# Fitting an antibody to D-alanine--poly(phosphoribitol) ligase subunit 2

How can a binder grip a surface where oily side chains lie among charged and polar ones? Covering the oily groups is favorable, but any polar group that loses its water needs a new partner. This is the problem posed by D-alanine--poly(phosphoribitol) ligase subunit 2 from Acidobacteriota. The binder is an antibody Fv, whose heavy-chain and light-chain variable domains carry the binding loops CDR-H1 to H3 and CDR-L1 to L3.

Target sequence: MDKRAKITEIIERVSRKKAPGSDESLFDSGLLDSFALPDMVSELEAAFGVKIPDSDLNPRKFDTIERIETYLESLQ

Starting design: VH: QVQLVQSGAEVKKPGASVKVSCKAFGYTSTRGLMHWVRQAPGQGLEWVGWIRLGRGITKYAQKFQGRVTMTRDTSISTAYMELSRLRSDDTAVYYCARIESPRIDAMDSWGQGTMVTVSS VL: DIQMTQSPSSVSASVGDRVTIACQASQYVSDRLNWYQQRPGKAPQLLIYKASNLYSGVPSRFSGSGSGTDFTLTINSLQPEDFATYYCQQSFFLPRTFGGGTKLEIK

Modelled complex:
Amino acid sequence: MDKRAKITEIIERVSRKKAPGSDESLFDSGLLDSFALPDMVSELEAAFGVKIPDSDLNPRKFDTIERIETYLESLQ
Amino acid sequence: QVQLVQSGAEVKKPGASVKVSCKAFGYTSTRGLMHWVRQAPGQGLEWVGWIRLGRGITKYAQKFQGRVTMTRDTSISTAYMELSRLRSDDTAVYYCARIESPRIDAMDSWGQGTMVTVSS
Amino acid sequence: DIQMTQSPSSVSASVGDRVTIACQASQYVSDRLNWYQQRPGKAPQLLIYKASNLYSGVPSRFSGSGSGTDFTLTINSLQPEDFATYYCQQSFFLPRTFGGGTKLEIK
Repeated sequence: MDKRAKITEIIERVSRKKAPGSDESLFDSGLLDSFALPDMVSELEAAFGVKIPDSDLNPRKFDTIERIETYLESLQ
Repeated sequence: QVQLVQSGAEVKKPGASVKVSCKAFGYTSTRGLMHWVRQAPGQGLEWVGWIRLGRGITKYAQKFQGRVTMTRDTSISTAYMELSRLRSDDTAVYYCARIESPRIDAMDSWGQGTMVTVSS
Repeated sequence: DIQMTQSPSSVSASVGDRVTIACQASQYVSDRLNWYQQRPGKAPQLLIYKASNLYSGVPSRFSGSGSGTDFTLTINSLQPEDFATYYCQQSFFLPRTFGGGTKLEIK
């Protein structure tokens, strides 16, 4: 499963909603609310075997599926 | 509705640690979030961090990273905030505040506050 | 971090007056802006969530408006119990950040 597909699956699981397009805002759409955001980060760390510092949890890195994919690639 | 009751006031010396508890009474959900917010005397509100009650996942404001630990014990409906290496500017009232529903996504229940005084 | 700037820092008004409090975010926060009331010696209480939604049990004289970066809390027909400090708070980004507060004095 490619990285984008894996990220999309995680987002749908933690939000219990269909993921938007890969370039659409996760924060503005409300998918990454206070409940979904920490759950998503935890599942991303487990799925990709990485540690995501809290200082990296910002829209430059996390507002879209594309940005999350790019960010995770930078950690590997 | 949820009522949040916090542990009593604490007086500490610089360098010590403090652990504040926040017990929930009434109906509670394991899906909730517990925030911790502090307020220095005569000052505004400052977010310390949160804990996802079900999974125990935490996020902290950068200035507290490395000094704060938030935990919970779901068997007794209690959340904890521990702040270490205390300094005089940590003197504040510390509040727990809970979000029950992501639909509202706001702190809709607050504890009464715990005064923590740090003085030599 | 998103800076939240409230104005004014204090206001003195009479019972029956209309009071407006402004809150400006340093970056776009959509409608994820909450308002809290804090009476002296008490914990804050939620008034308004998502910019304009009145929380359950809050009197209808309170209202909120705005989106993006500029938000307003309005209190119509001020009552003695409205003597308090009011805080805005954004819930769009981490860390959550509060405005500096607006102290409302009733005279």

All structures and binding changes described here come from computation, and none from experiment. Residues are numbered sequentially along each chain, not by an antibody numbering scheme. Each step makes one mutation in the baseline, the best design up to that point.

## CDR-H1 and CDR-L1

Problem 1. Heavy-chain Arg31 in CDR-H1 rests against target Phe35, close to the like charge of target Arg16. What happens when p.Arg31Trp trades its charge for a large aromatic ring?

Solution. The variant is predicted to bind worse, so Arg31 stays. No reliable bound arrangement emerges. A plausible inference is that the rigid bulk of tryptophan costs more than any relief of charge repulsion returns.

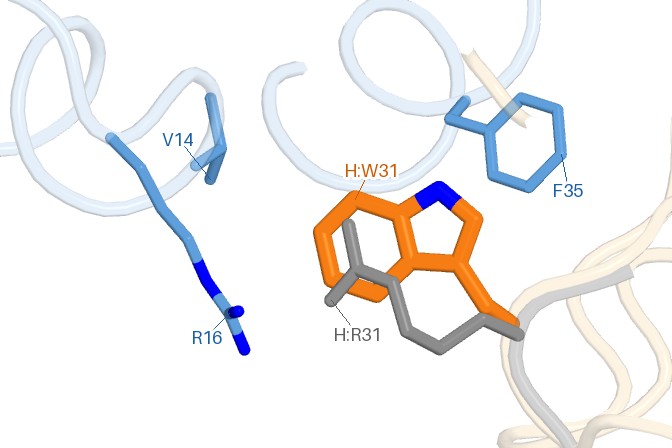
Heavy-chain p.Arg31Trp, with the old side chain in gray, the new one in orange, and target Val14, Arg16 and Phe35 in blue. Throughout, dashed lines are the polar contacts of just the one model drawn; the text goes by what most predictions agree on, which may be fewer bonds.

Problem 2. Light-chain Arg32 in CDR-L1 donates a hydrogen bond to the backbone of target Asp28. How does p.Arg32Tyr fare?

Solution. This design is predicted to bind better and becomes the baseline. Tyr32 lies against target Pro59, light-chain Phe92 gains contact with target Asn58 and Pro59, and light-chain Leu94 reaches target Leu57. Heavy-chain Trp50 loses contact with target Ser34, heavy-chain Asp105 loses its hydrogen bond to that serine, and heavy-chain Ile57 leaves target Pro38. Aromatic rings pair well with proline, and the added light-chain packing probably outweighs these losses.

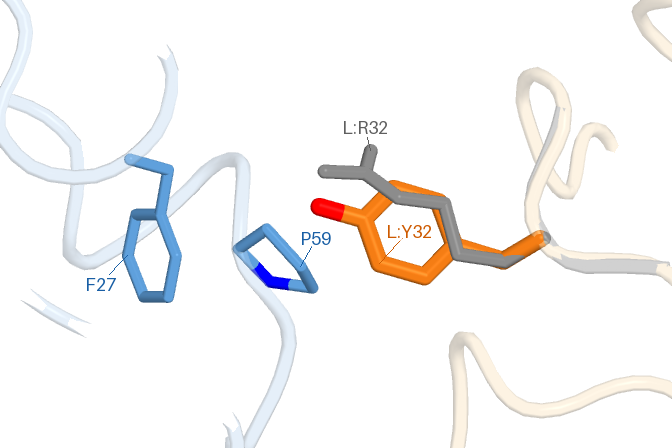
Light-chain p.Arg32Tyr, shown with target Phe27 and Pro59.

## Heavy-chain loops around target Ser34 and Phe35

Problem 3. Heavy-chain Asp105 in CDR-H3 now sits against target Ser34. What is the effect of p.Asp105Gln, which supplies a longer, neutral side chain?

Solution. The mutant is predicted to bind far worse, and Asp105 is retained. The complex cannot be placed with confidence. A short carboxylate suits a serine hydroxyl, so the extra length, the missing charge or both may be responsible.

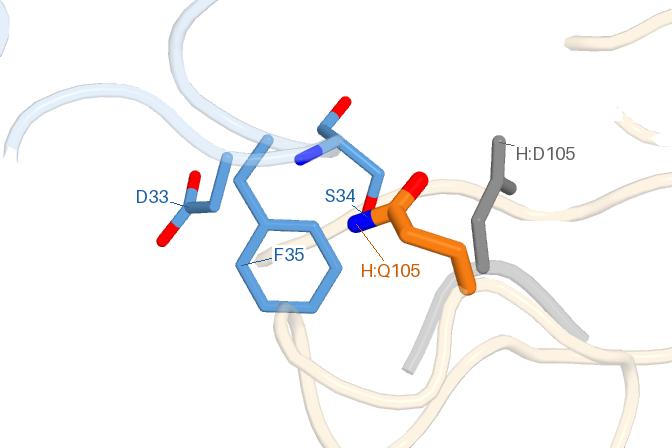
Heavy-chain p.Asp105Gln beside target Asp33, Ser34 and Phe35.

Problem 4. In the current baseline, heavy-chain Arg31 only grazes target Phe35. What does p.Arg31Gln do?

Solution. Predicted binding is about the same, and the baseline keeps arginine. Gln31 makes no persistent contact with the target. Together with the tryptophan result, this suggests that the charge is dispensable and that a flexible side chain fits more easily than a bulky ring.

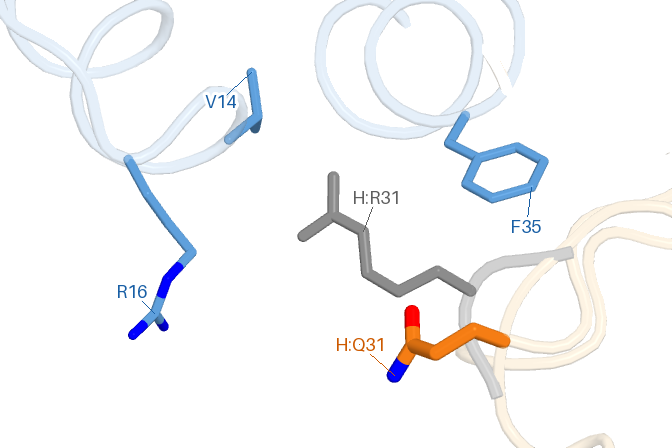
Heavy-chain p.Arg31Gln with target Val14, Arg16 and Phe35.

Problem 5. Heavy-chain Ile99 in CDR-H3 presses against target Phe35. How does the design respond to p.Ile99Arg?

Solution. It is predicted to bind far worse, so isoleucine remains. There is no dependable structure to inspect, but the mutation likely replaces a hydrophobic contact with a long, charged group that is costly to remove from water.

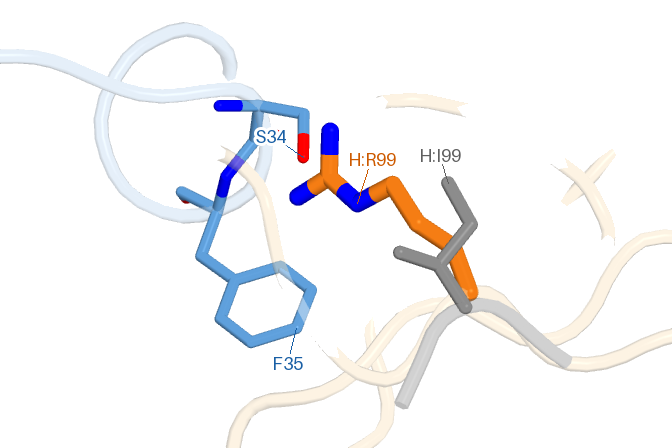
Heavy-chain p.Ile99Arg near target Ser34 and Phe35.

## CDR-L3 and CDR-H3

Problem 6. Light-chain Phe92 in CDR-L3 lies across target Asn58, Pro59 and Arg60. What follows from p.Phe92Thr?

Solution. With threonine, the Fv is predicted to bind far worse, and the baseline stands. Its position on the target becomes uncertain. A small, branched side chain probably cannot cover the stretch that the broad phenyl ring spans.

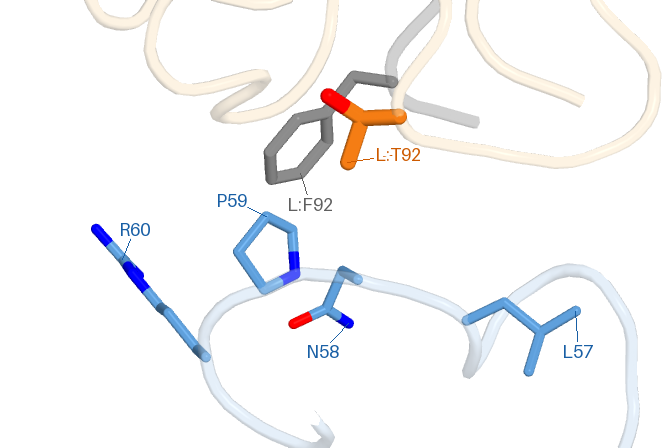
Light-chain p.Phe92Thr with target Leu57, Asn58, Pro59 and Arg60.

Problem 7. Heavy-chain Ser101 in CDR-H3 makes only glancing contact with target Phe35. What comes of placing an aromatic ring there with p.Ser101Phe?

Solution. The resulting design is predicted to bind far worse and is set aside. No convincing complex forms in the prediction. Although phenyl rings can pack well together, this position may lack the room, so that the ring crowds the target or distorts its own loop.

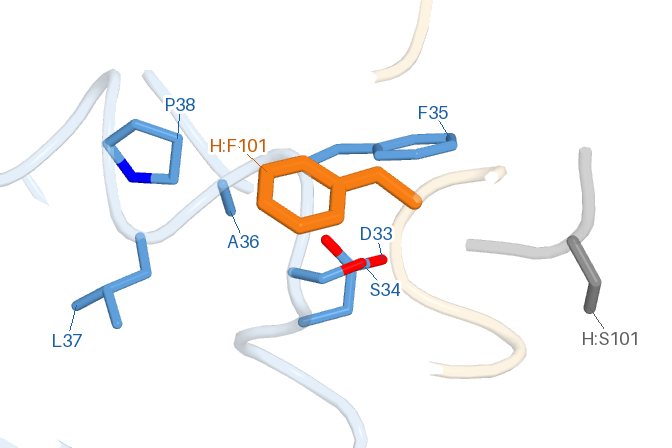
Heavy-chain p.Ser101Phe alongside the target segment from Asp33 to Pro38.

Problem 8. Next door, heavy-chain Pro102 touches target Asp33 and Phe35. How does p.Pro102His, which offers a polar aromatic ring, compare with the baseline?

Solution. The histidine variant is predicted to bind far worse, leaving proline in place. Its contacts cannot be assigned reliably. Proline restricts the backbone while presenting a compact nonpolar surface, and histidine may forfeit both advantages.

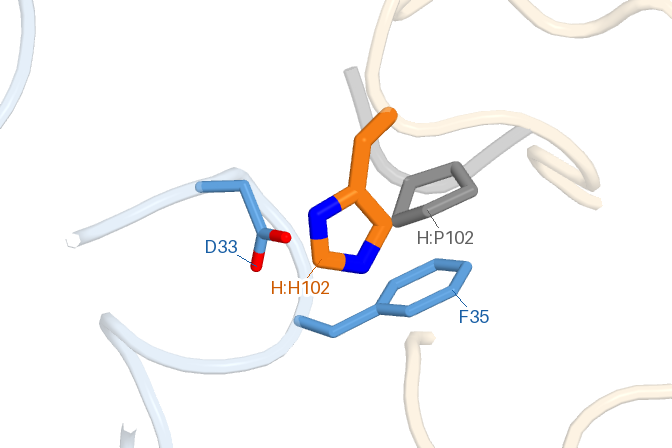
Heavy-chain p.Pro102His with target Asp33 and Phe35.

## CDR-L1 and the middle of CDR-H3

Problem 9. Light-chain Ser30 in CDR-L1 has no consistent target contact in the baseline. What is expected of p.Ser30Glu?

Solution. The variant is predicted to bind better, and Glu30 is carried forward. It forms a salt bridge with target Arg60. Elsewhere, heavy-chain Ile57 regains target Pro38, while light-chain Phe93 loses contact with target Asn58. Glutamate's reach and negative charge probably let it engage a basic side chain that serine cannot.

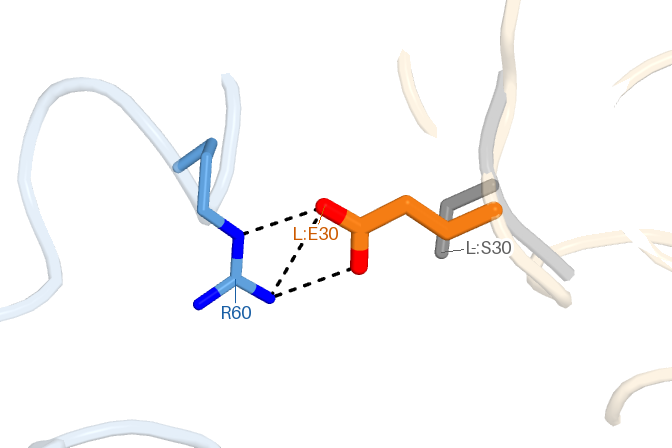
Light-chain p.Ser30Glu and target Arg60.

Problem 10. Heavy-chain Glu100 in CDR-H3 just brushes target Phe35. Where does p.Glu100Asn leave the design?

Solution. It is predicted to bind better and takes over as the baseline. Asn100 still hardly meets Phe35, so its own contacts do not explain the gain. Heavy-chain Arg31 now packs against target Phe35, heavy-chain Asp105 exchanges packing for a hydrogen bond with target Ser34, and heavy-chain Arg55 loses its packing against target Glu43. Perhaps the loop settles differently, or shedding a negative charge helps near an acidic surface.

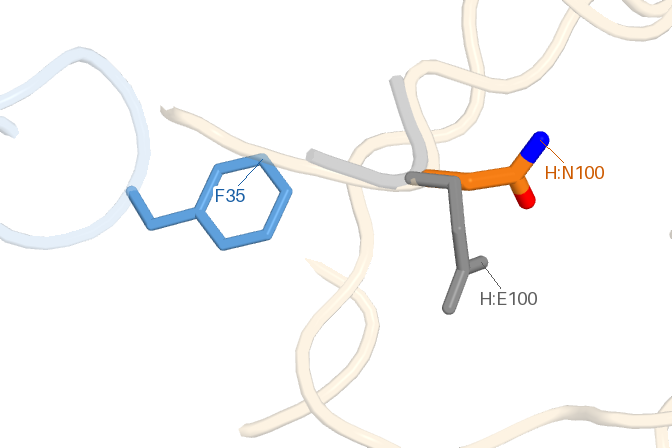
Heavy-chain p.Glu100Asn and target Phe35.

Problem 11. Heavy-chain Pro102 still lies against target Asp33 and Phe35. What happens with the hydrophobic replacement p.Pro102Leu?

Solution. This Fv is predicted to bind far worse, and Pro102 is kept. No trustworthy binding geometry is found. Since both leucine and histidine fare poorly, proline's compact shape or backbone constraint seems to matter more than hydrophobicity alone.

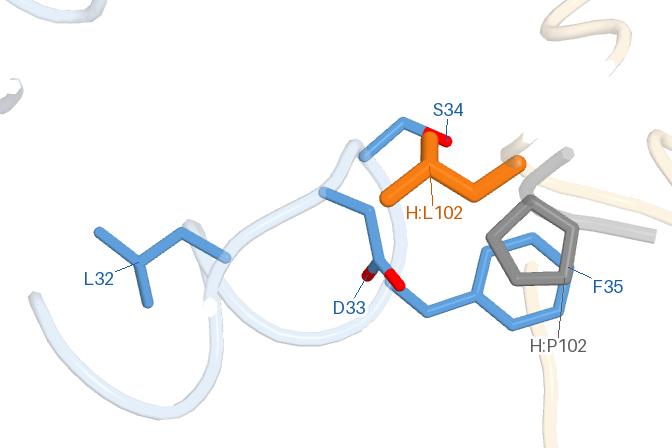
Heavy-chain p.Pro102Leu with target Leu32, Asp33, Ser34 and Phe35.

## The target loops at Asn58 and Phe35

Problem 12. Light-chain Phe92 continues to cover target Asn58, Pro59 and Arg60. How does p.Phe92Val, which keeps the position nonpolar, perform?

Solution. The valine design is predicted to bind far worse, so phenylalanine stays. The bound arrangement is again unresolved. Valine and threonine are similar in shape but differ in polarity, so their shared result points to the loss of the ring's reach and flat surface.

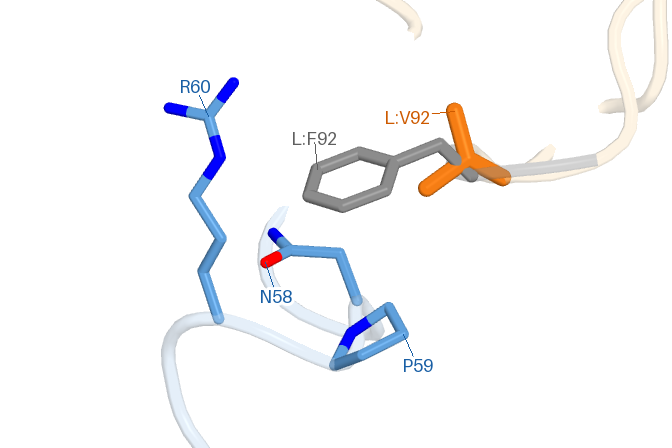
Light-chain p.Phe92Val beside target Asn58, Pro59 and Arg60.

Problem 13. Heavy-chain Leu33 in CDR-H1 contacts target Ser34 and Phe35. What results from moving its branch point with p.Leu33Ile?

Solution. The two designs are predicted to bind about equally well, and the baseline retains leucine. Ile33 keeps the contact with Phe35 but not the one with Ser34. Aliphatic packing against the ring appears to be the main job here, and either isomer can do it.

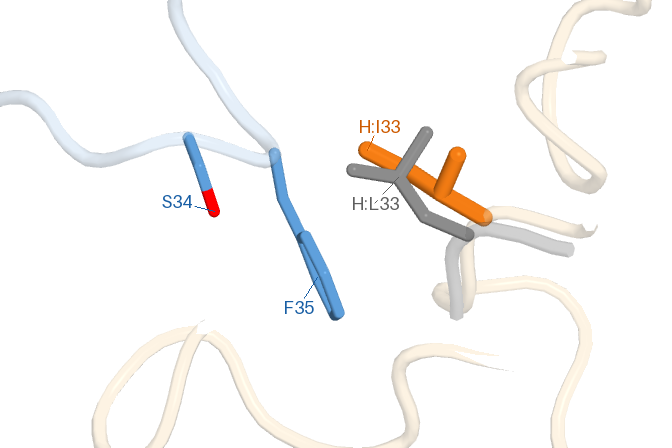
Heavy-chain p.Leu33Ile with target Ser34 and Phe35.

Problem 14. In the present baseline, light-chain Phe93 in CDR-L3 again rests on target Asn58. What does the polar substitution p.Phe93Asn bring?

Solution. The mutant is predicted to bind far worse and is not carried forward. Asn93 touches target Ser55 and hydrogen-bonds to its backbone. Heavy-chain Asp105 gains packing against target Ser34, but heavy-chain Ile57 and Lys59 lose theirs against target Pro38 and Asp54, respectively. Because a new hydrogen bond largely replaces one to water, it probably cannot repay the loss of the ring and of packing elsewhere.

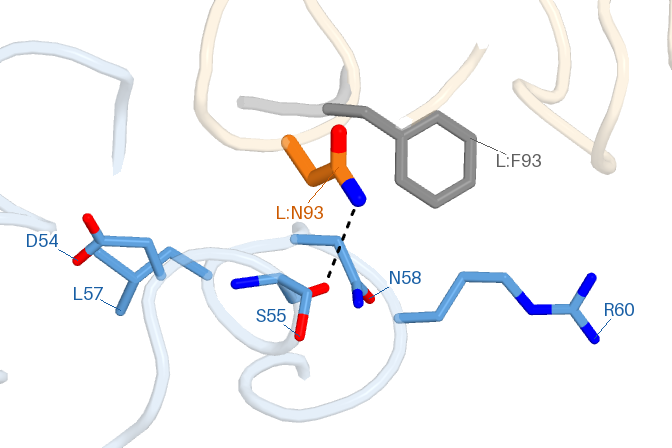
Light-chain p.Phe93Asn with target Asp54, Ser55, Leu57, Asn58 and Arg60.

Problem 15. Heavy-chain Ser101 remains at the very edge of contact with target Phe35. How does p.Ser101Asn affect the design?

Solution. Predicted binding is essentially unchanged, and serine stays. Asn101 likewise only skims Phe35. Set beside the phenylalanine result, this suggests that the position accepts small polar residues but not a large hydrophobic ring.

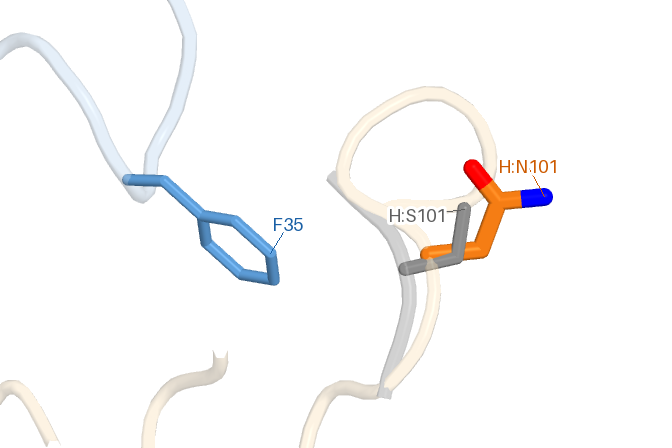
Heavy-chain p.Ser101Asn near target Phe35.

## The whole interface

The best design of the series combines light-chain p.Arg32Tyr and p.Ser30Glu with heavy-chain p.Glu100Asn. It is predicted to bind far better than the starting design, and its interface is modelled with confidence.

Final design: VH: QVQLVQSGAEVKKPGASVKVSCKAFGYTSTRGLMHWVRQAPGQGLEWVGWIRLGRGITKYAQKFQGRVTMTRDTSISTAYMELSRLRSDDTAVYYCARINSPRIDAMDSWGQGTMVTVSS VL: DIQMTQSPSSVSASVGDRVTIACQASQYVEDYLNWYQQRPGKAPQLLIYKASNLYSGVPSRFSGSGSGTDFTLTINSLQPEDFATYYCQQSFFLPRTFGGGTKLEIK

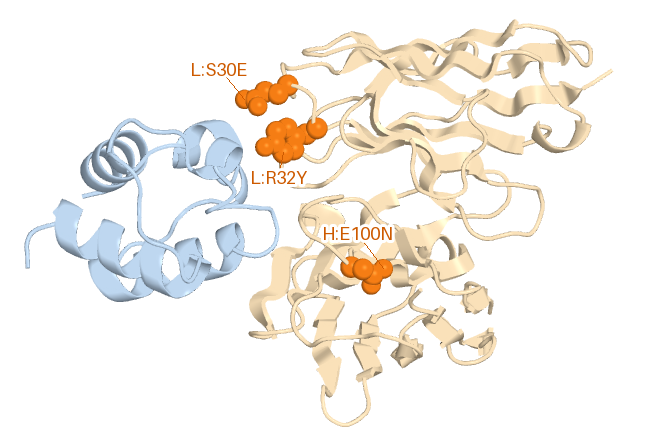
The whole final complex, with the target in pale blue, the binder in pale orange and the side chains that differ from the start as orange spheres.

Around target Phe35, the predictions favor compact nonpolar side chains: heavy-chain Ile99, Pro102, and leucine or isoleucine at position 33. Nearby, they favor heavy-chain Asp105 as the partner of target Ser34, asparagine over glutamate at heavy-chain position 100, and a small polar residue at 101.

Along target Asn58 to Arg60, they favor the aromatic rings of light-chain Tyr32, Phe92 and Phe93. Light-chain Glu30 is also preferred, although its salt bridge to target Arg60, seen when it is introduced, is not evident in the final complex.

CDR-H2 supplies complementary charge in the model. Heavy-chain Arg52 pairs with target Asp39, heavy-chain Arg55 with target Asp39 and Glu43, and heavy-chain Lys59 with target Asp54. Heavy-chain Trp50 and Ile57 cover target Pro38, while light-chain Leu94 meets target Asp54 and Leu57. No step varies these positions, so their importance rests on the computed structure alone.

The predictions disfavor large rings at heavy-chain positions 31 and 101, arginine at 99, histidine or leucine at 102, and glutamine at 105. They also disfavor exchanging light-chain Phe92 or Phe93 for a small side chain, even when the exchange adds a hydrogen bond.